Researcher: The target is a 4Fe-4S binding protein from Clostridia.

Target sequence: MAFLIDSDKCIGCGACAFVCLFDVPVPTDENKLKYIIDIKNCLGCGQCEDVCPNNAIFPAPGHKRIAKVFIDQDKCIGCSICARVCVTKAPQGKVREPFTIDQSKCIQCGLCAAKCKHEAIIVEYLD

Starting binder: GSIEEVIEEAKKIAKKYGDREIIPGIAIIIAAVENGIKDPKEALKILKELAKGKNKEKIKRRLAKYVKKSNPKEIFKKLLKLL

The predicted pose of the binder on its target:
């Protein structure tokens, strides 16, 4: 799932790069006149769209924003990596027991899913 | 600290440095204070840290959690028009 930048609307302000936890948006050249998203590295959290002042950012055709992130209790081995990387400390649990995500703290950024080596974290997208 | 103090300091820093890289951070800080998410006194400290240019990555991570709840887009638009 990915977001794209409309070059005609982009003003080169860099807000998308500032908020991206994956450092995906980059300038198109050294002059920083426009930004571009490499779609292969984007997880679809939508924070870049939320901050774009000129509405240049949109979901790629057929793609949607992350709606929910949760942990499959049968697959989670309790390694705690999700809790260590989360910027809001939404994952809760004890080491060697399955973790759960506090939905009231989760910002649906997908960082924990990207770091989980056991594929225990499920990402649901908007319809 | 007060919301007005945060806004005045934010404008001063934006004008003095003219650095596009920190303007989104300034917008998030203002939005968080206006929404009651962040205490103005603490916001002034973060704002001054951002202006120094050190710990930029740490500050970005600290601010990321406020983006969704504070909705900084409109404040960012207003800040860009003032500059």
């Amino acid at each position: 799932m990915a977001f794209l930048i409309d070059s005609d609307k982009c003003i080169g302000c860099g807000a998308c790069a500032f908020v991206c936890l994956f450092d995906v948006p980059v300038p198109t050249d050294e002059n920083k006149l426009k930004y571009i998203i490499d779609i292969k590295n984007c997880l679809g959290c939508g924070q870049c769209e939320d901050v774009c002042p000129n509405n240049a950012i949109f979901p790629a055709p057929g793609h949607k924003r992350i709606a929910k992130v949760f942990i499959d209790q049968d697959k989670c081995i309790g390694c705690s990596i999700c809790a260590r990387v989360c910027v809001t400390k939404a994952p809760q649990g004890k080491v060697r027991e399955p973790f759960t995500i506090d939905q009231s703290k989760c910002i649906q950024c997908g960082l924990c899913a990207a770091k989980c080596k056991h594929e225990a974290i499920i990402v649901e997208y908007l319809d | 600290g007060s919301i007005e103090e945060v806004i005045e300091e934010a404008k001063k820093i934006a004008k003095k440095y003219g650095d596009r890289e920190i303007i989104p951070g300034i917008a998030i800080i203002i939005a968080a204070v206006e929404n009651g998410i962040k205490d103005p006194k603490e916001a002034l400290k973060i704002l001054k840290e951002l202006a120094k240019g050190k710990n930029k990555e740490k500050i970005k991570r600290r601010l990321a959690k406020y983006v969704k709840k504070s909705n900084p887009k409109e404040i960012f638009k207003k800040l860009l028009k003032l500059l």

Modeller: All structures and binding outcomes here are computed predictions, not measurements.

Researcher: The first mutant changes glutamate 21 to glutamine, lysine 60 to glutamate and valine 67 to isoleucine. The originals meet the target's Lys32, Phe18 and Val19, respectively. Would binding strengthen?

Modeller: No, it is predicted to weaken sharply, with no reliable docking. Neutralizing position 21 removes its salt bridge, but any of the changes could be responsible.

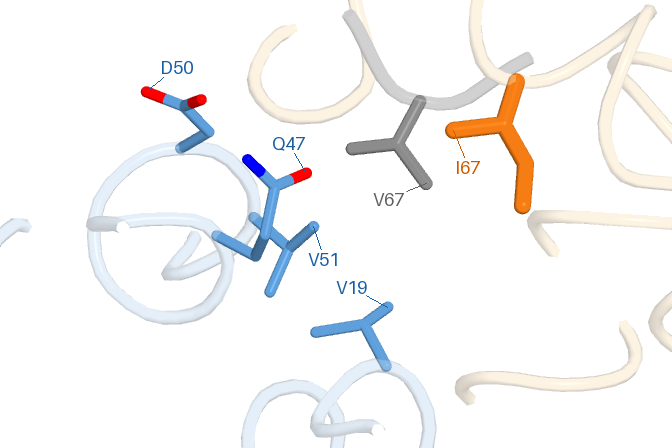
Valine 67 to isoleucine, with the old side chain gray, the new one orange, and target Val19, Gln47, Asp50 and Val51 blue. Dashes in these pictures mark polar contacts in a single prediction; the description keeps to bonds found in a majority of the models.

Researcher: Take arginine 61 to isoleucine, alanine 64 to arginine, lysine 68 to glutamate and lysine 73 to arginine. The originals respectively graze target Val87, touch Leu21, hydrogen-bond to Gln108, and bond to Glu49 and Asn55. How does the interaction change?

Modeller: The predicted interaction is greatly diminished, leaving no trustworthy arrangement. Crowding at 64 or charge reversal at 68 might contribute.

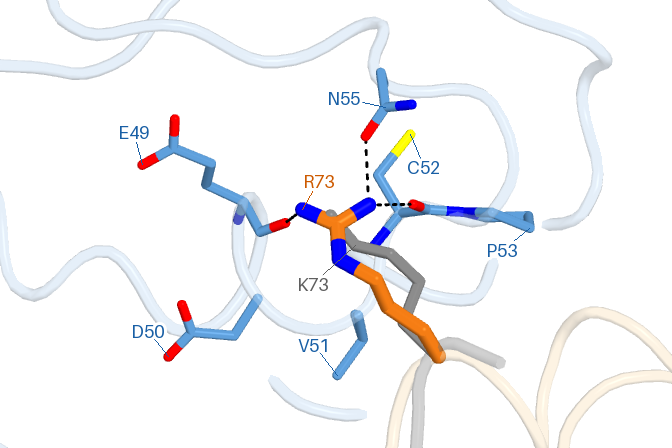
Lysine 73 to arginine beside target Glu49, Cys52 and Asn55.

Researcher: Is it an upgrade to change alanine 64 to valine, lysine 65 to asparagine, lysine 73 to arginine and lysine 77 to proline? The originals touch target Leu21, Thr88, Asn55 and Pro53, respectively.

Modeller: No, a large predicted downgrade, with placement uncertain. Proline may disrupt the helix, though its effect isn't isolated.

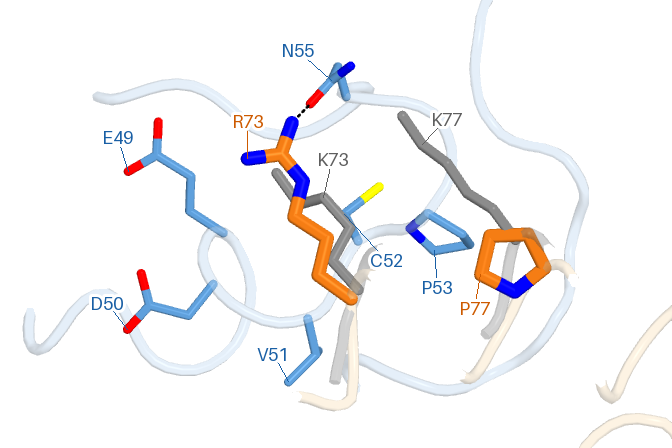
Lysine 73 to arginine and lysine 77 to proline near target Pro53 and Asn55.

Researcher: Do arginine 20 to proline, lysine 60 to arginine and lysine 65 to arginine push affinity up or down? The originals bond to the target's Gly12 backbone and rest against its Phe18 and Thr88.

Modeller: Neither, the predictions suggest, so the baseline stays. Binder Arg60 bonds to the target backbone around Phe18 and pairs with Asp23, while binder Arg65 bonds to target Val87. Pro20 loses the Gly12 bond, perhaps offsetting those gains.

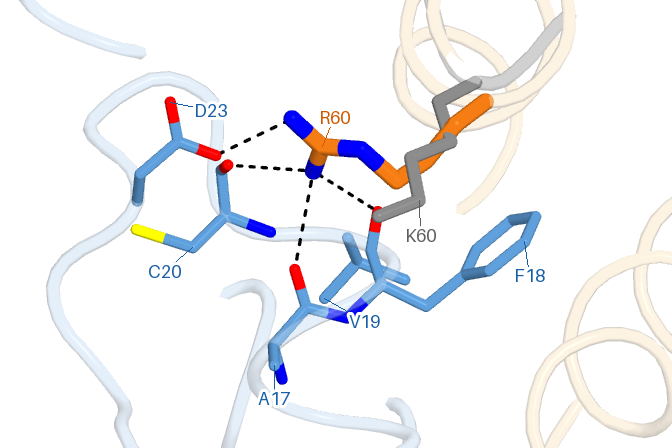
Lysine 60 to arginine beside target Ala17, Phe18, Cys20 and Asp23.

Researcher: Binder Phe76 lies against target Cys13, Ala15 and Pro53. Would phenylalanine 76 to leucine strengthen binding?

Modeller: Yes, modelled binding strengthens, and this becomes the baseline. Leu76 keeps only Pro53, while binder Leu80 picks up target Cys13. The smaller side chain may let the helix settle more comfortably.

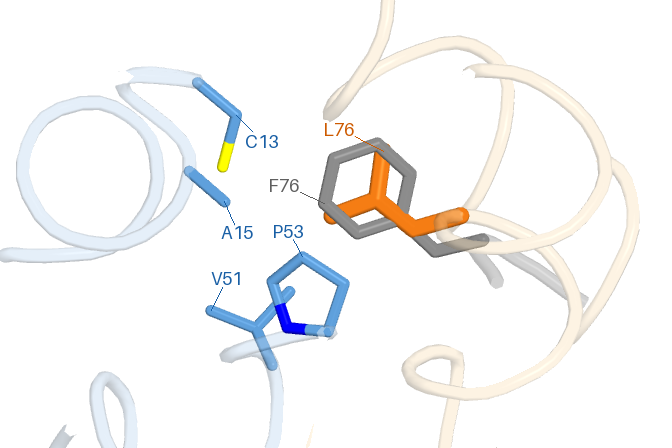
Phenylalanine 76 to leucine near target Cys13, Ala15 and Pro53.

Researcher: Binder Glu21 pairs with target Lys32, Gly25 grazes its Phe18, and Val67 touches its Val19. What do glutamate 21 to tyrosine, glycine 25 to methionine and valine 67 to serine do?

Modeller: They severely diminish the predicted interaction, and no dependable complex emerges. Lost charge, added bulk and lost hydrophobic contact are all plausible causes.

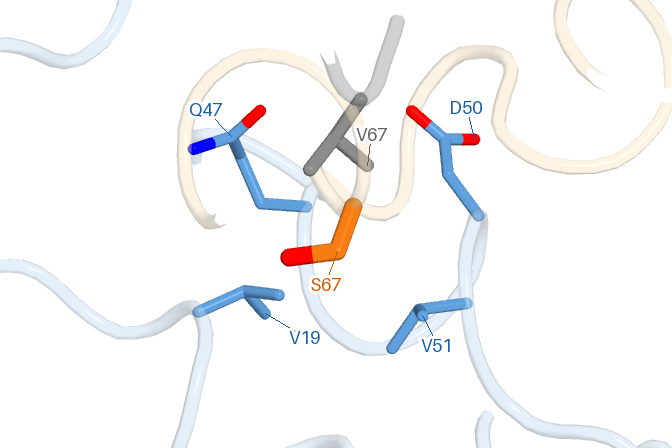
Valine 67 to serine, overlaid on the earlier pose, near target Val19 and Gln47.

Researcher: Consider arginine 20 to glutamate, isoleucine 28 to leucine, arginine 61 to lysine and leucine 80 to valine. The originals respectively meet target Ile11 and Gly12, Phe18, Val87, and Cys13 and Pro53. An upgrade?

Modeller: No, a steep predicted downgrade. Glu20 loses the backbone bonds, Val80 shifts to target Ile11, and binder Leu63 and Lys65 leave target Phe18 and Thr88. The loosening seems widespread.

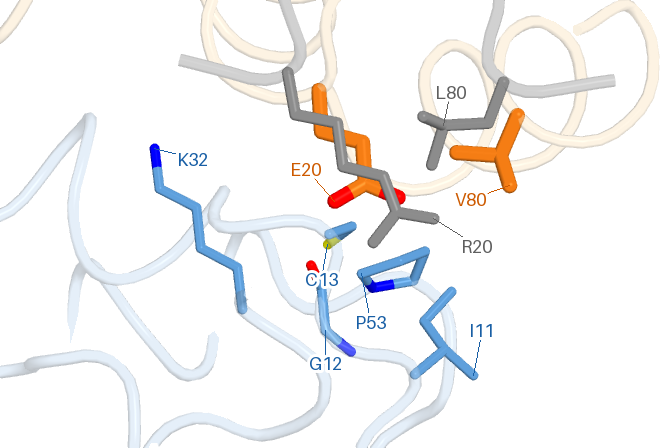
Leucine 80 to valine and arginine 20 to glutamate near target Ile11, Cys13 and Pro53.

Researcher: Binder Leu76 rests on target Pro53. Which way does leucine 76 to valine move affinity?

Modeller: Down, in the prediction. Val76 still touches Pro53, so the contacts don't explain it. Leucine may offer the right size, and it favors helices more than valine does.

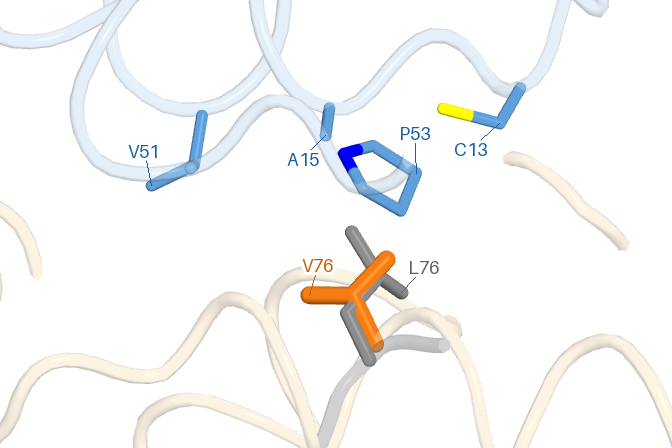
Leucine 76 to valine near target Val51 and Pro53.

Researcher: Would arginine 20 to methionine, lysine 60 to tryptophan and lysine 68 to tyrosine strengthen binding? The originals meet target Ile11 and Gly12, Phe18, and Ile107 and Gln108, respectively.

Modeller: No, predicted binding falls heavily, without a convincing pose. Every change removes a positive charge, which may matter collectively.

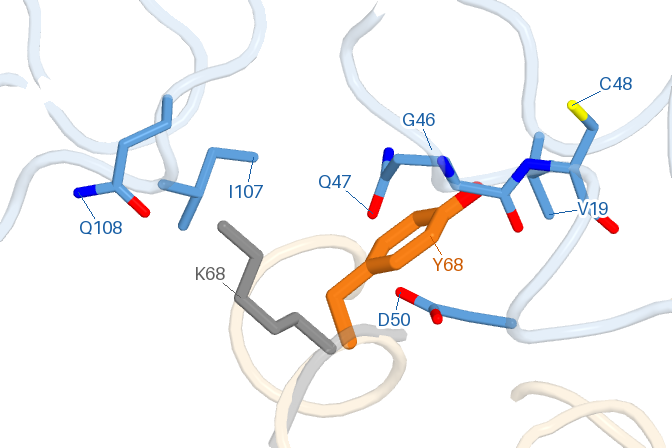
Lysine 68 to tyrosine, overlaid on the earlier pose, near target Ile107 and Gln108.

Researcher: How do alanine 64 to phenylalanine, lysine 65 to methionine, lysine 73 to asparagine and lysine 77 to tryptophan alter the interaction? The originals include contacts with target Leu21, Thr88, Asn55 and Pro53, respectively.

Modeller: It is predicted to diminish greatly. Phe64 touches a broad patch including target Val19 and Ile107, and Trp77 adds Ile11. However, bonds to target Gln47 and Asn55 disappear, and Met65 hardly reaches Thr88. Extra bulk apparently cannot compensate.

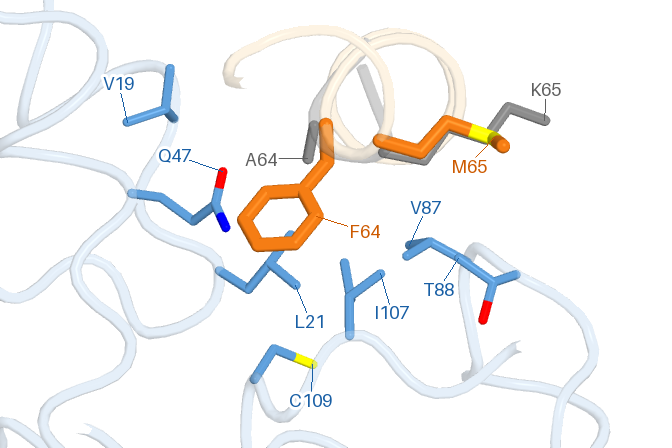
Alanine 64 to phenylalanine and lysine 65 to methionine near target Leu21, Gln47 and Thr88.

Researcher: Are arginine 61 to isoleucine, lysine 65 to arginine and lysine 68 to arginine an upgrade? The originals respectively meet target Val87, Val87 and Thr88, and Ile107 and Gln108.

Modeller: Yes, a predicted upgrade, and all are carried forward. Ile61 nestles against target Leu21, Val87 and Thr88. Binder Arg65 bonds to the target's Thr88 backbone, and Arg68 to its Cys45 and Ile66 backbone. Together these may outweigh repulsion from the target's nearby Lys105 and Arg65.

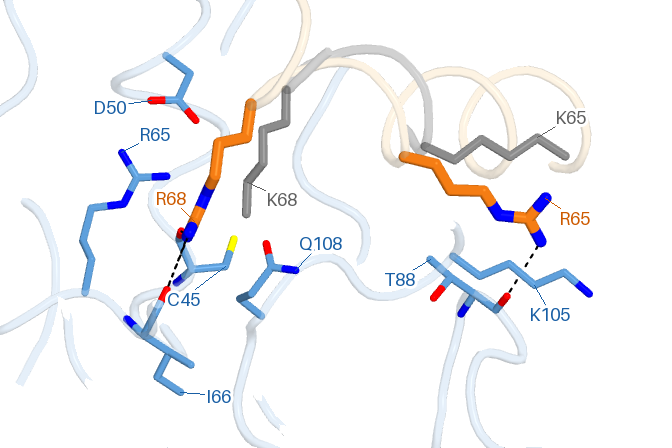
Lysine 68 to arginine and lysine 65 to arginine near target Cys45, Ile66 and Thr88.

Researcher: Take arginine 20 to serine, valine 33 to alanine, lysine 60 to arginine and lysine 69 to arginine. The first two currently lack stable target contacts, Lys60 touches target Phe18, and Lys69 brushes its Gln103 and Ser104. Affinity up or down?

Modeller: Up, as modelled, making this the baseline. Arg60 bonds to the backbone of target Ala17, Phe18 and Cys20 and forms a salt bridge with Asp23. Arg69 bonds to the target's Ser104 backbone, while Ser20 and Ala33 make no lasting contact. Arg60 also appeared in a neutral mutant, so it cannot take sole credit.

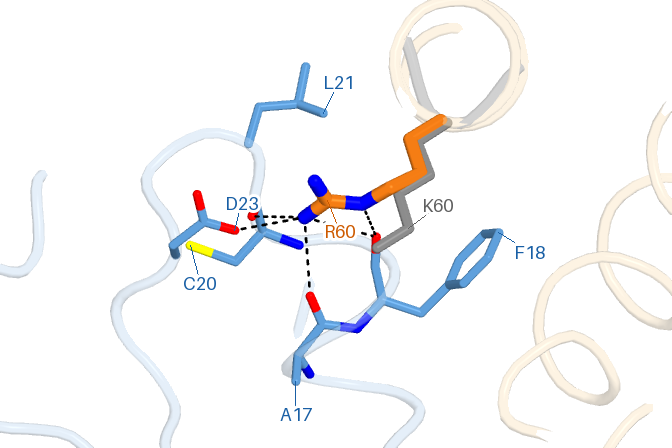
Lysine 60 to arginine beside target Ala17, Phe18, Cys20 and Asp23.

Researcher: Binder Pro24 sits against target Ala15 and Phe18. Would proline 24 to leucine strengthen binding?

Modeller: No, it is expected to weaken substantially. Leu24 keeps both contacts, but binder Ile28, Arg69 and Pro72 lose target Phe18, Ser104 and Val51, respectively. Proline's compact, rigid ring probably helps seat the binder.

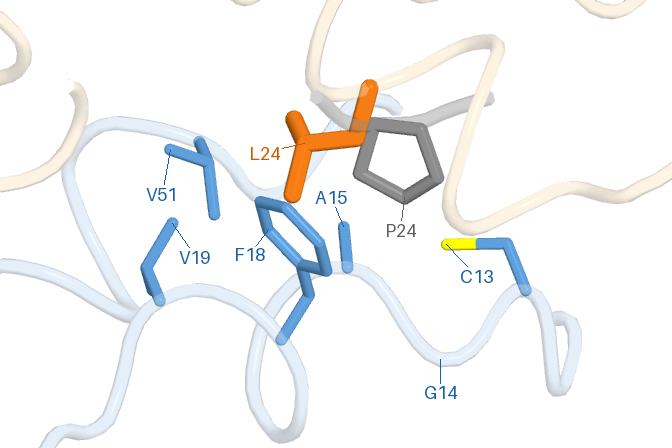
Proline 24 to leucine beside target Ala15 and Phe18.

Researcher: Binder Arg60 engages target Asp23 and the backbone around Phe18. How does arginine 60 to glutamate alter the interaction?

Modeller: The computed interaction is drastically diminished, with no credible docking. Glutamate cannot donate those hydrogen bonds and would likely repel Asp23.

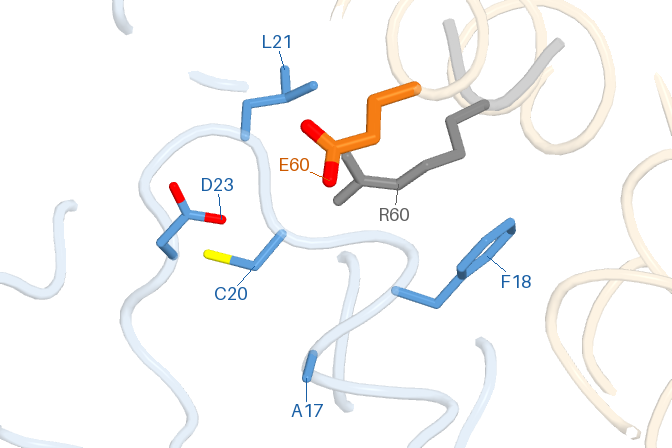
Arginine 60 to glutamate near target Phe18, Cys20 and Asp23.

Researcher: Binder Lys77 only skims target Pro53. Is lysine 77 to arginine an upgrade?

Modeller: More of a predicted sidegrade, so lysine stays. Arg77 lies against Pro53 and bonds to its backbone, but the contacts don't explain why that brings no benefit.

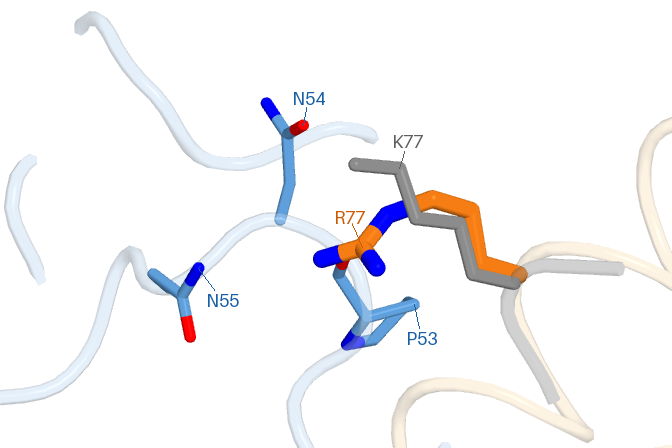
Lysine 77 to arginine near target Pro53 and Asn55.

Researcher: Do alanine 64 to leucine, proline 72 to isoleucine and lysine 73 to isoleucine raise or lower affinity? Ala64 meets target Leu21 and Gln47, Pro72 touches its Val51, and Lys73 bonds to its Glu49 and Asn55.

Modeller: Predicted affinity drops steeply, and the pose is unresolved. Isoleucine cannot make lysine's side-chain hydrogen bonds, and leucine may crowd position 64, but these effects aren't separated.

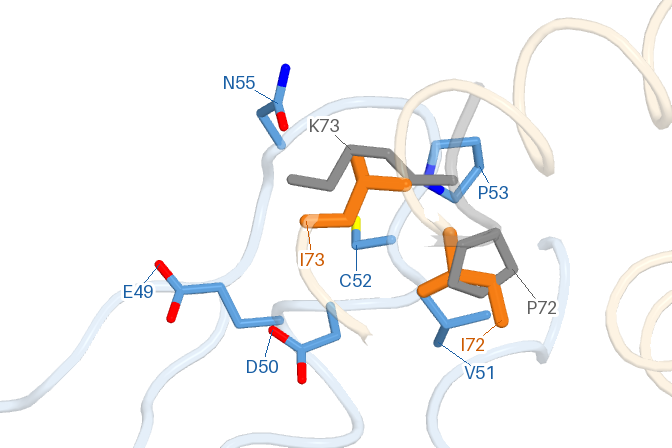
Lysine 73 to isoleucine and proline 72 to isoleucine, overlaid on the earlier pose, near target Glu49, Val51 and Asn55.

Researcher: Which design is best overall?

Modeller: The baseline carrying Ser20, Ala33, Arg60, Ile61, Arg65, Arg68, Arg69 and Leu76. It is predicted to bind far better than the start, with a confidently modelled interface.

Final binder: GSIEEVIEEAKKIAKKYGDSEIIPGIAIIIAAAENGIKDPKEALKILKELAKGKNKEKIRIRLARYVRRSNPKEILKKLLKLL

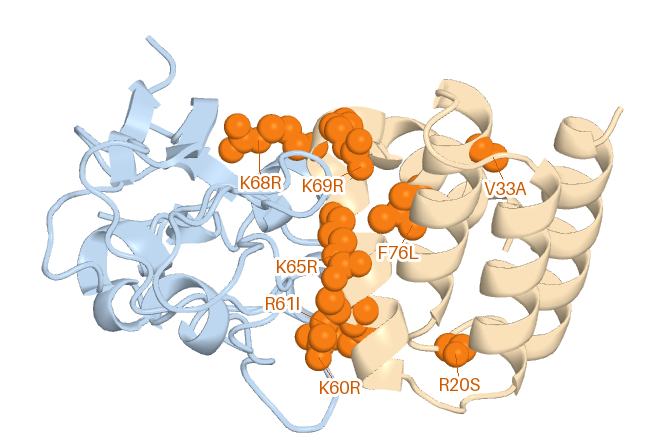
The final complex, with the target pale blue, the binder pale orange and side chains differing from the start as orange spheres.

Researcher: What does this target want from a binder?

Modeller: The predictions favor hydrophobic contacts of moderate size: binder Pro24, Ile28 and Leu63 against target Phe18, Ile61 against its Leu21, and Leu76 and Leu80 against its Pro53. They also favor long, positive hydrogen-bond donors: arginines at binder positions 60, 65, 68 and 69 reaching the target backbone, with Arg60 also pairing with target Asp23. Those arginines arrived in groups, so their individual worth is uncertain.

The clearest things to avoid in the binder are glutamate at 60, leucine at 24, and phenylalanine or valine at 76. Keeping its small Ala64, its Val67 and its Lys73 also looks prudent, since every mutant replacing them fares much worse in the predictions, though always alongside other changes.